Student: The target is a TipAS antibiotic-recognition domain-containing protein from Bacteroidota.

Target sequence: MNPDINTVKARFRDEASEIHLRAMKTFEYNTKKLDRQKDENVFQQLTARYADELKRELSQMAENLLAQYGGGTNKHLLYQDFAHQIAYYVSEWLLKVRSM

Starting nanobody: QVQLVESGGGLVQPGGSLRLSCAASGFSLSSSFSSWVRQAPGEGFEWVSSIFKDGNPADGDSAKGRFTTSRDDAKNTLYLQMSNLQPEDTGVYYCATFFRPSEYNYRFSWGQGTQVTVSS

Computed backbone of the complex, before any changes:
């Protein structure tokens, strides 16, 4: 009944990585014309918006996968793995603001 | 004014323990996503751990099994409990937070960092 936990982890990991990569490419395209000295507030707001949108999208995918997963001890392990990956990607956006 | 202040770093022997603190002012940590990151000498930044608004933590590979991130909402303070420290853990540790003071306003904040040195 429950799929293999490592298969679910891998699916989430692969999809999260692709979503993150596409967000990064779009962000770089949309920010390449910004002057960090003149447009710093715009840069910070755009960076935070992308981080928030990424967090929401990954959280929704995690909720959907968890809702489909049966009960048991492996469900909380899966939740922890998803939380780890979400935190990793969102923290990467925090690092972008750090370069200011 | 939004501010994050790290403290609790210092010199410790291998295998030792430290607890880092990050005191927040000007906003509530309970409404934010917070992370610990570190930078070793001559290296880039490394994600250590995070804590979500609901208090659920997430640990990076270097922290797994050794470090615990927690938050005291009454003191508006984020903690990183580090154990079994090794020389590779040497670096400056920063807390960083992402929060939304309003629907259309996004905010990042970083502390100044606190030095952790693990040496014989």
């Amino acid at each position: 009944m429950n799929p293999d936990i490592n298969t679910v982890k891998a699916r989430f990991r692969d999809e999260a990585s692709e979503i993150h990569l596409r967000a990064m490419k779009t962000f770089e395209y949309n920010t390449k014309k910004l002057d960090r000295q003149k447009d710093e507030n715009v840069f910070q707001q755009l960076t935070a918006r992308y981080a928030d949108e990424l967090k929401r999208e990954l959280s929704q995918m995690a909720e959907n996968l968890l809702a489909q997963y049966g009960g048991g001890t492996n469900k909380h392990l899966l939740y922890q793995d998803f939380a780890h990956q979400i935190a990793y990607y969102v923290s990467e956006w925090l690092l972008k603001v750090r370069s200011m | 004014q939004v501010q994050l202040v790290e403290s609790g770093g210092g010199l410790v022997q291998p295998g030792g323990s430290l607890r880092l603190s990050c005191a927040a002012s000007g906003f509530s940590l309970s409404s934010s996503f917070s992370s610990w990151v570190r930078q070793a000498p001559g290296e880039g930044f490394e994600w250590v751990s995070s804590i979500f608004k609901d208090g659920n933590p997430a640990d990076g590979d270097s922290a797994k099994g050794r470090f615990t991130t927690s938050r005291d909402d009454a003191k508006n303070t984020l903690y990183l409990q580090m154990s079994n420290l090794q020389p590779e853990d040497t670096g400056v540790y920063y807390c960083a937070t992402f929060f939304r003071p309003s629907e259309y306003n996004y905010r990042f904040s970083w502390g100044q960092g606190t030095q952790v040195t693990v040496s014989s």

Tutor: Every structure here is computed, and every effect on binding reflects how a prediction model judges the interface, with nothing measured.

Student: Numbering each chain sequentially, what happens when the binder's Phe98 goes to Val and Phe108 to Asp?

Tutor: A large predicted loss, with no reliable pose. In CDR3, Phe98 rests against target Ala48 and Asp52, and Phe108 against target Thr47, Ala48 and Leu94. A charge probably suits that largely nonpolar patch poorly.

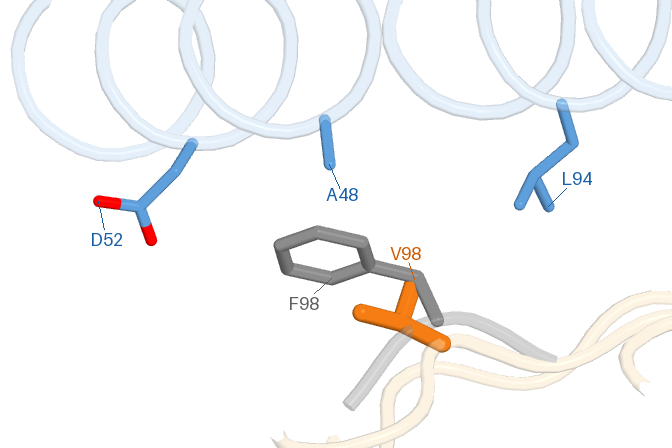
Phe98 to Val, overlaid on the earlier pose near target Ala48, Asp52 and Leu94, with the old side chain gray, the new orange and target residues blue. The close-ups each come from a single predicted structure, whose polar contacts are dashed; only those that persist from model to model count as bonds in the text.

Student: How about Ser35 to Ala with Ala58 to Leu?

Tutor: It ranks far worse, and its placement is uncertain. Alanine cannot keep CDR1 Ser35's hydrogen bond to target Ser91, and leucine may crowd the spot where CDR2 Ala58 grazes target Ala83, His84 and Ala87.

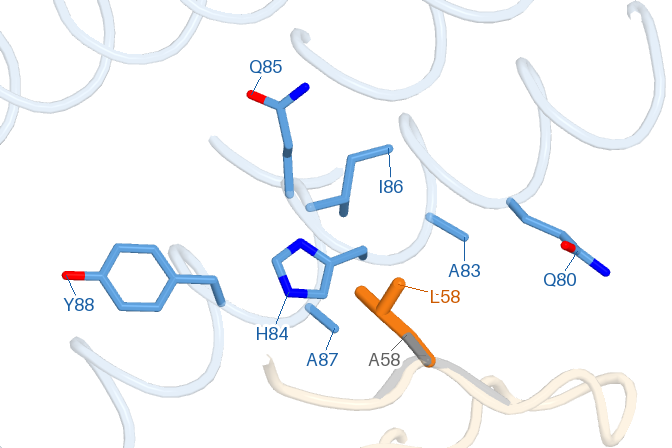
Ala58 to Leu, overlaid on the earlier pose near target Ala83, His84 and Ala87.

Student: And Ser50 to Thr with Phe98 to Val?

Tutor: Inferior by the score. CDR2's Thr50 still bonds to target Ser91 and adds packing on Ala87, while Val98 trades target Asp52 for Ala51 and Leu94. Losses elsewhere may outweigh this: binder Phe33 leaves target Ala87, and binder Tyr106 loses its backbone bond to target Gln45.

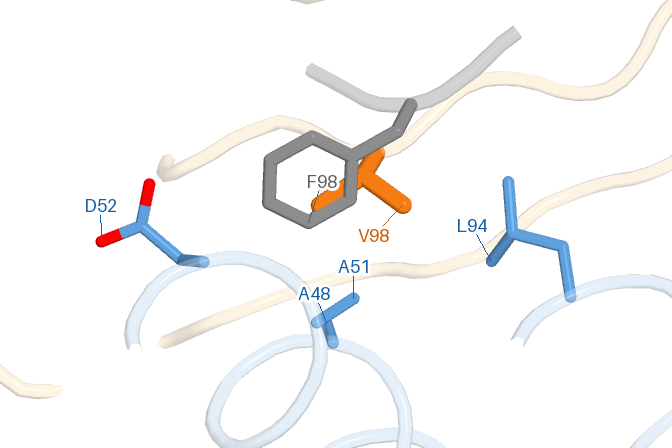
Phe98 to Val beside target Ala48, Ala51, Asp52 and Leu94.

Student: What about Phe33 to Asp and Asp54 to His?

Tutor: The predicted loss is large, and no trustworthy pose emerges. CDR2's Asp54 has no lasting contact, but CDR1's Phe33 covers target Ala87 and Val90, where burying a carboxylate would probably be costly.

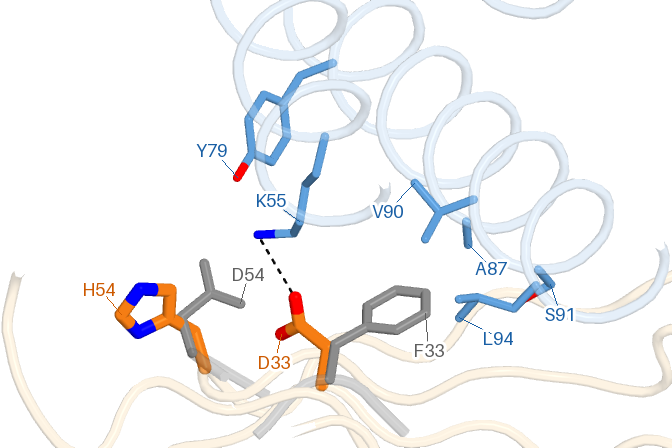
Phe33 to Asp and Asp54 to His, with target Lys55, Tyr79, Ala87 and Val90.

Student: Next, Asp59 to Asn and Thr97 to Val?

Tutor: That ranks worse, without a dependable pose. CDR2's Asp59 has a backbone hydrogen bond to target His84, which asparagine could also make, and CDR3's Thr97 has no steady partner. The contacts don't explain it.

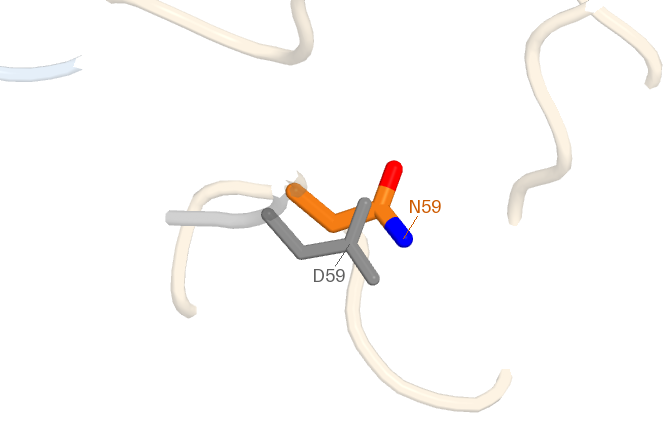
Asp59 to Asn, with no target residue near enough to draw.

Student: Suppose Ser35 and Phe52 both go to Trp?

Tutor: Far inferior by the score, with the pose unresolved. Ser35 bonds to target Ser91, and CDR2's Phe52 lies against target Ala83, Ile86 and Ala87. There may be no room for the larger rings.

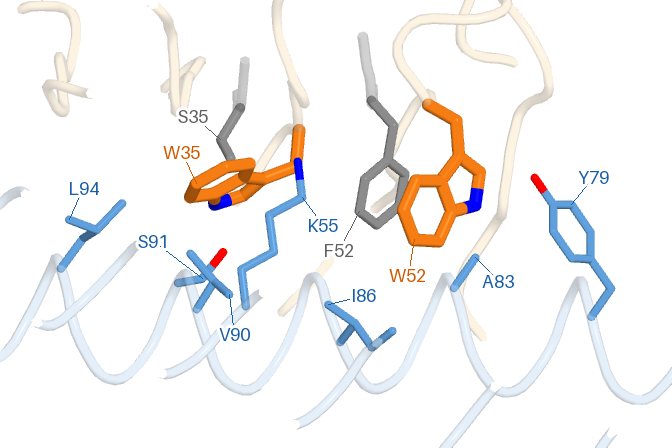
Phe52 to Trp and Ser35 to Trp, with target Ala83, Ile86, Val90 and Ser91.

Student: Ser50 to Gly, with Phe98 to Val?

Tutor: It ranks far worse and finds no convincing pose. The same Val98 fares less badly alongside Thr50, suggesting that position 50 benefits from a hydroxyl for target Ser91, or from being less flexible than glycine.

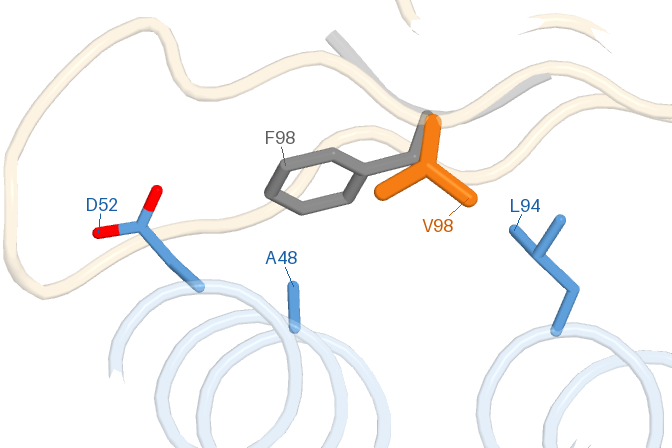
Phe98 to Val, overlaid on the earlier pose near target Ala48, Asp52 and Leu94.

Student: What of Asn56 to Ser and Tyr106 to Val?

Tutor: Essentially a tie, so the starting design remains the current lead. CDR2's position 56 loses its faint touch on target Ala83. CDR3's Val106 keeps target Ala48 and Asp52 but drops Arg49, and binder residues 105 and 106 both release target Gln45. Those contacts look dispensable.

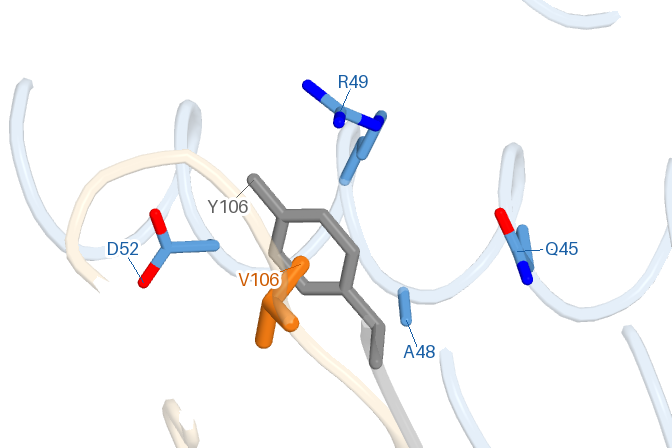
Tyr106 to Val, with target Gln45, Ala48, Arg49 and Asp52.

Student: Phe33 to Tyr and Asn105 to Gln?

Tutor: A large predicted loss, with no clear pose. Tyrosine brings a hydroxyl toward nonpolar target Ala87 and Val90, while glutamine lengthens the CDR3 side chain bonding to target Gln45. That bond seems expendable, so I tentatively suspect Tyr33.

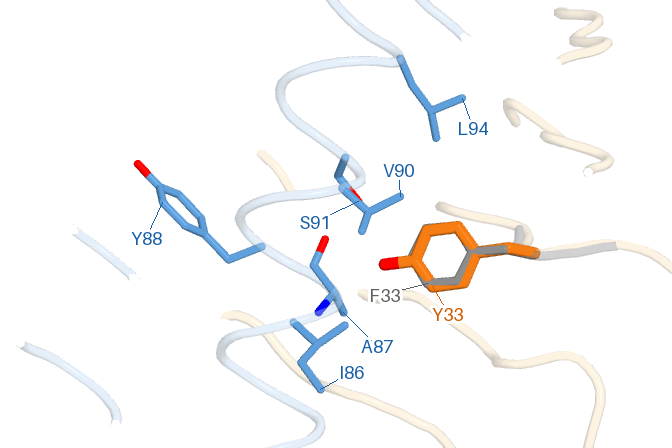
Phe33 to Tyr, overlaid on the earlier pose near target Ala87, Val90 and Leu94.

Student: How do Ala58 to His and Tyr106 to Trp fare?

Tutor: They rank far worse, leaving the pose in doubt. Both add bulk, at 58 near target His84 and at 106 against target Ala48, Arg49 and Asp52. Either could cause crowding.

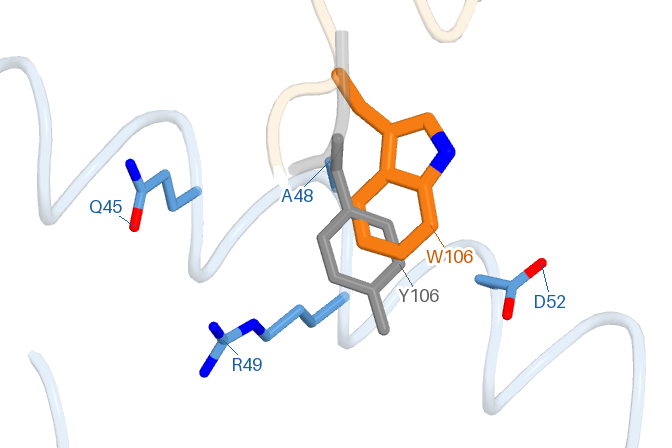
Tyr106 to Trp, with target Gln45, Ala48, Arg49 and Asp52.

Student: And Phe98 to Leu with Tyr106 to Ser?

Tutor: A predicted gain, making this the current lead. Leu98 keeps target Ala48 and Asp52 and adds Ala51. Ser106 gives up target Arg49 but hydrogen-bonds to Asp52, and the bonds to target Gln45 disappear. Smaller side chains may fit this helix more closely, though neither mutation can be credited alone.

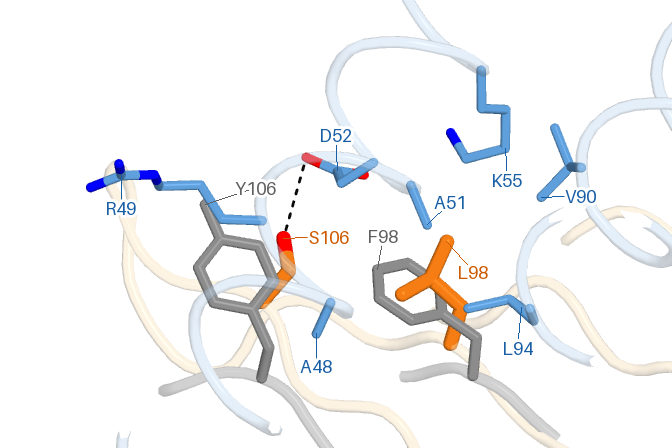
Tyr106 to Ser and Phe98 to Leu, with target Ala48, Ala51 and Asp52.

Student: From that lead, Phe33 to Thr and Phe108 to Val?

Tutor: Far inferior by the score, with no credible pose. Phe33 now spans target Lys55, Ala87 and Val90, and Phe108 covers target Ala48 and Leu94. Shrinking both may remove too much packing.

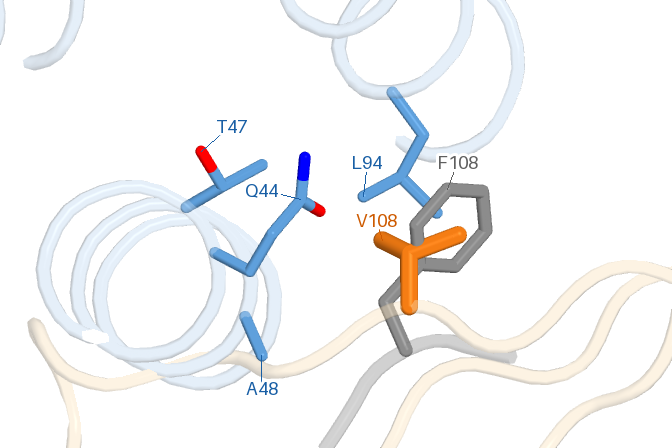
Phe108 to Val, overlaid on the earlier pose near target Thr47, Ala48 and Leu94.

Student: What about Arg100 to Tyr with Phe108 to Val?

Tutor: Far superior by the score, and now the current lead. CDR3's Arg100, which originally formed a salt bridge with target Asp52, was left with only a like charge nearby, target Arg56. Tyr100 removes that likely repulsion and hydrogen-bonds to target Asp52 and Lys55, while binder Glu103 and Tyr104 engage Arg56. Binder Ser106 shifts its bond to target Ala48's backbone. Val108 keeps target Ala48 and Leu94 and adds Val97, which points to Thr33 as the previous round's problem.

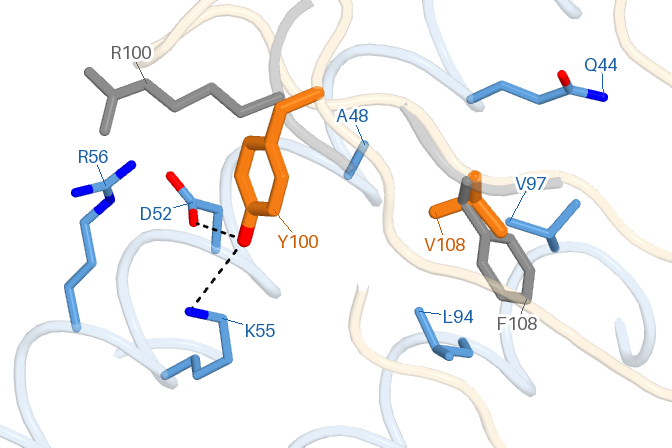
Phe108 to Val and Arg100 to Tyr, with target Asp52, Lys55, Arg56, Leu94 and Val97.

Student: Then Phe33 to Asn and Thr97 to Leu?

Tutor: This ranks far worse, with no settled pose. Small, polar asparagine probably cannot replace Phe33's packing on target Lys55, Ala87, Val90 and Leu94. Thr97 only brushes target Leu94, though enlarging it could contribute.

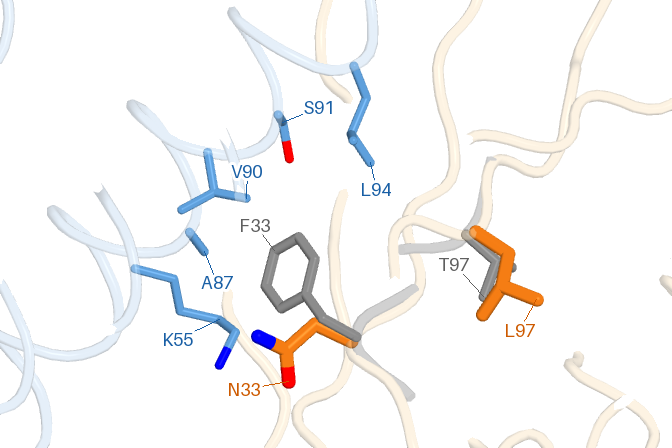
Phe33 to Asn and Thr97 to Leu, overlaid on the earlier pose near target Ala87, Val90 and Leu94.

Student: Leu98 to Ala and Tyr104 to Ile?

Tutor: A large predicted loss, and the nanobody docks differently. Leu98 had covered target Ala48, Ala51, Asp52 and Lys55, whereas Ala98 merely skims target His84. CDR3's position 104 moves from target Arg56 to Ala10 and Arg13. The lost packing may have anchored the loop.

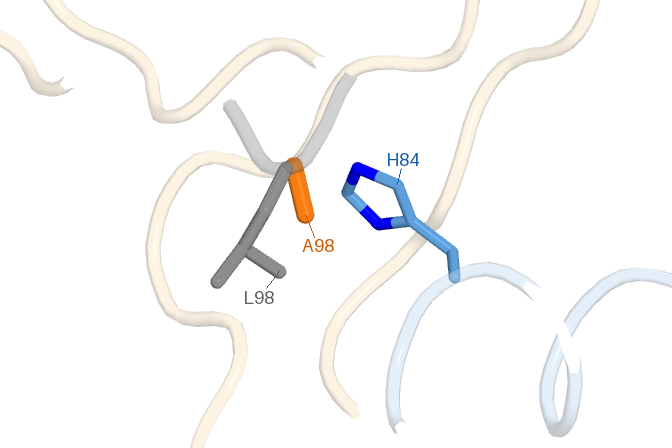
Leu98 to Ala near target His84, with the old binder overlaid on the new pose.

Student: Tyr100 to Arg and Val108 to Met?

Tutor: It ranks far worse, and the pose is unreliable. Arginine replaces the tyrosine bonding to target Asp52 and Lys55, and presumably restores repulsion with Arg56. Methionine may also fit target Ala48, Leu94 and Val97 differently.

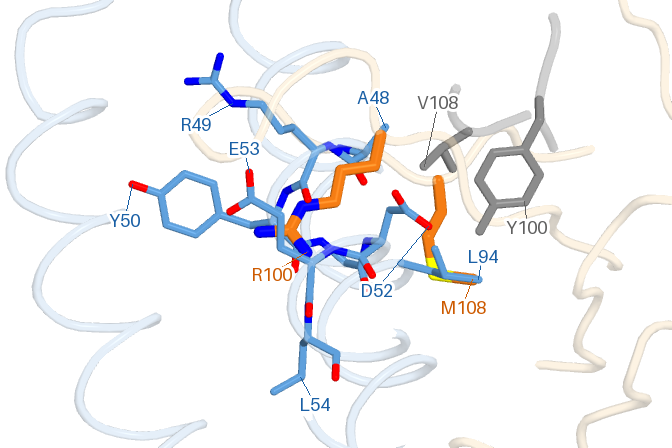
Val108 to Met and Tyr100 to Arg, overlaid on the earlier pose near target Ala48, Asp52 and Leu94.

Student: And Lys53 to Ser with Tyr100 to Ser?

Tutor: Superior by the score, so it becomes the current lead. CDR2's position 53 has no steady contact either way. Ser100 keeps the bond to target Asp52 but not Lys55, and binder Ser106 regains its bond to Asp52. Binder Tyr94, Leu98 and Glu103 release target Arg98, Ala48 and Arg56, respectively. Hydroxyls around Asp52 may help, but the contacts only partly explain the gain.

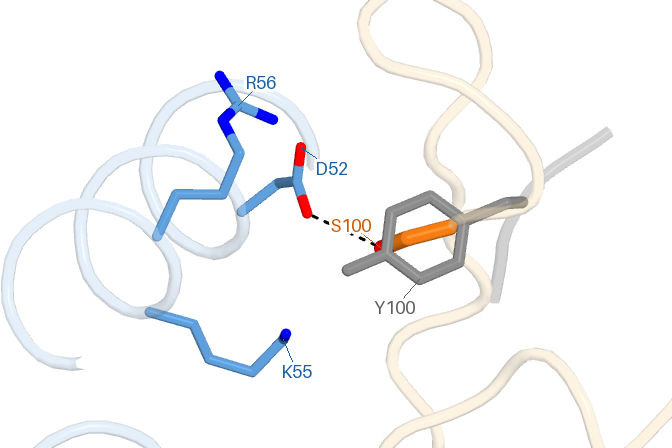
Tyr100 to Ser, with target Asp52, Lys55 and Arg56.

Student: Which design is best overall?

Tutor: That last one, which ranks far better than the start and has a confidently predicted interface. It carries Lys53 to Ser, Phe98 to Leu, Arg100 to Ser, Tyr106 to Ser and Phe108 to Val.

Final sequence: QVQLVESGGGLVQPGGSLRLSCAASGFSLSSSFSSWVRQAPGEGFEWVSSIFSDGNPADGDSAKGRFTTSRDDAKNTLYLQMSNLQPEDTGVYYCATLFSPSEYNSRVSWGQGTQVTVSS

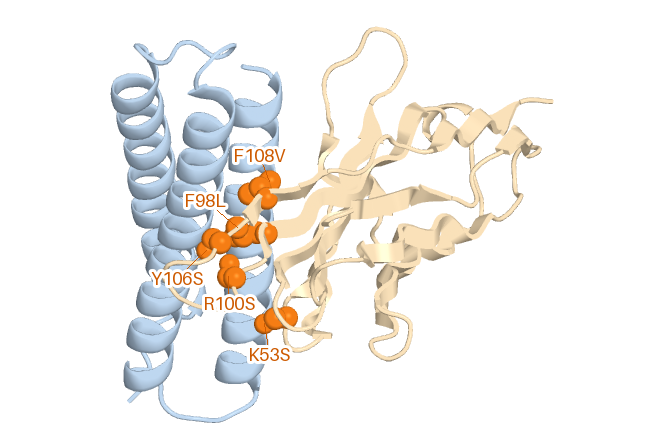
The final complex, with the target pale blue, the binder pale orange and side chains differing from the start as orange spheres.

Student: What does this target want from a binder?

Tutor: The predictions favor keeping aromatic Phe33, Trp47 and Phe52 around target Ala87, with small hydroxyls at binder 35 and 50 for target Ser91. Framework Val37, Phe45 and Trp110 cover target Leu95, though they and Trp47 were never varied. In CDR3, the predictions favor leucine at 98, valine at 108 against target Ala48 and Leu94, and neutral hydrogen-bond donors at 100 and 106 for target Asp52.

They argue against replacing Phe33, adding bulk at binder 35, 52 or 58, putting a charge at 108, or placing a positive residue near target Arg56. Since the mutations all come in pairs, these single-position lessons remain inferences.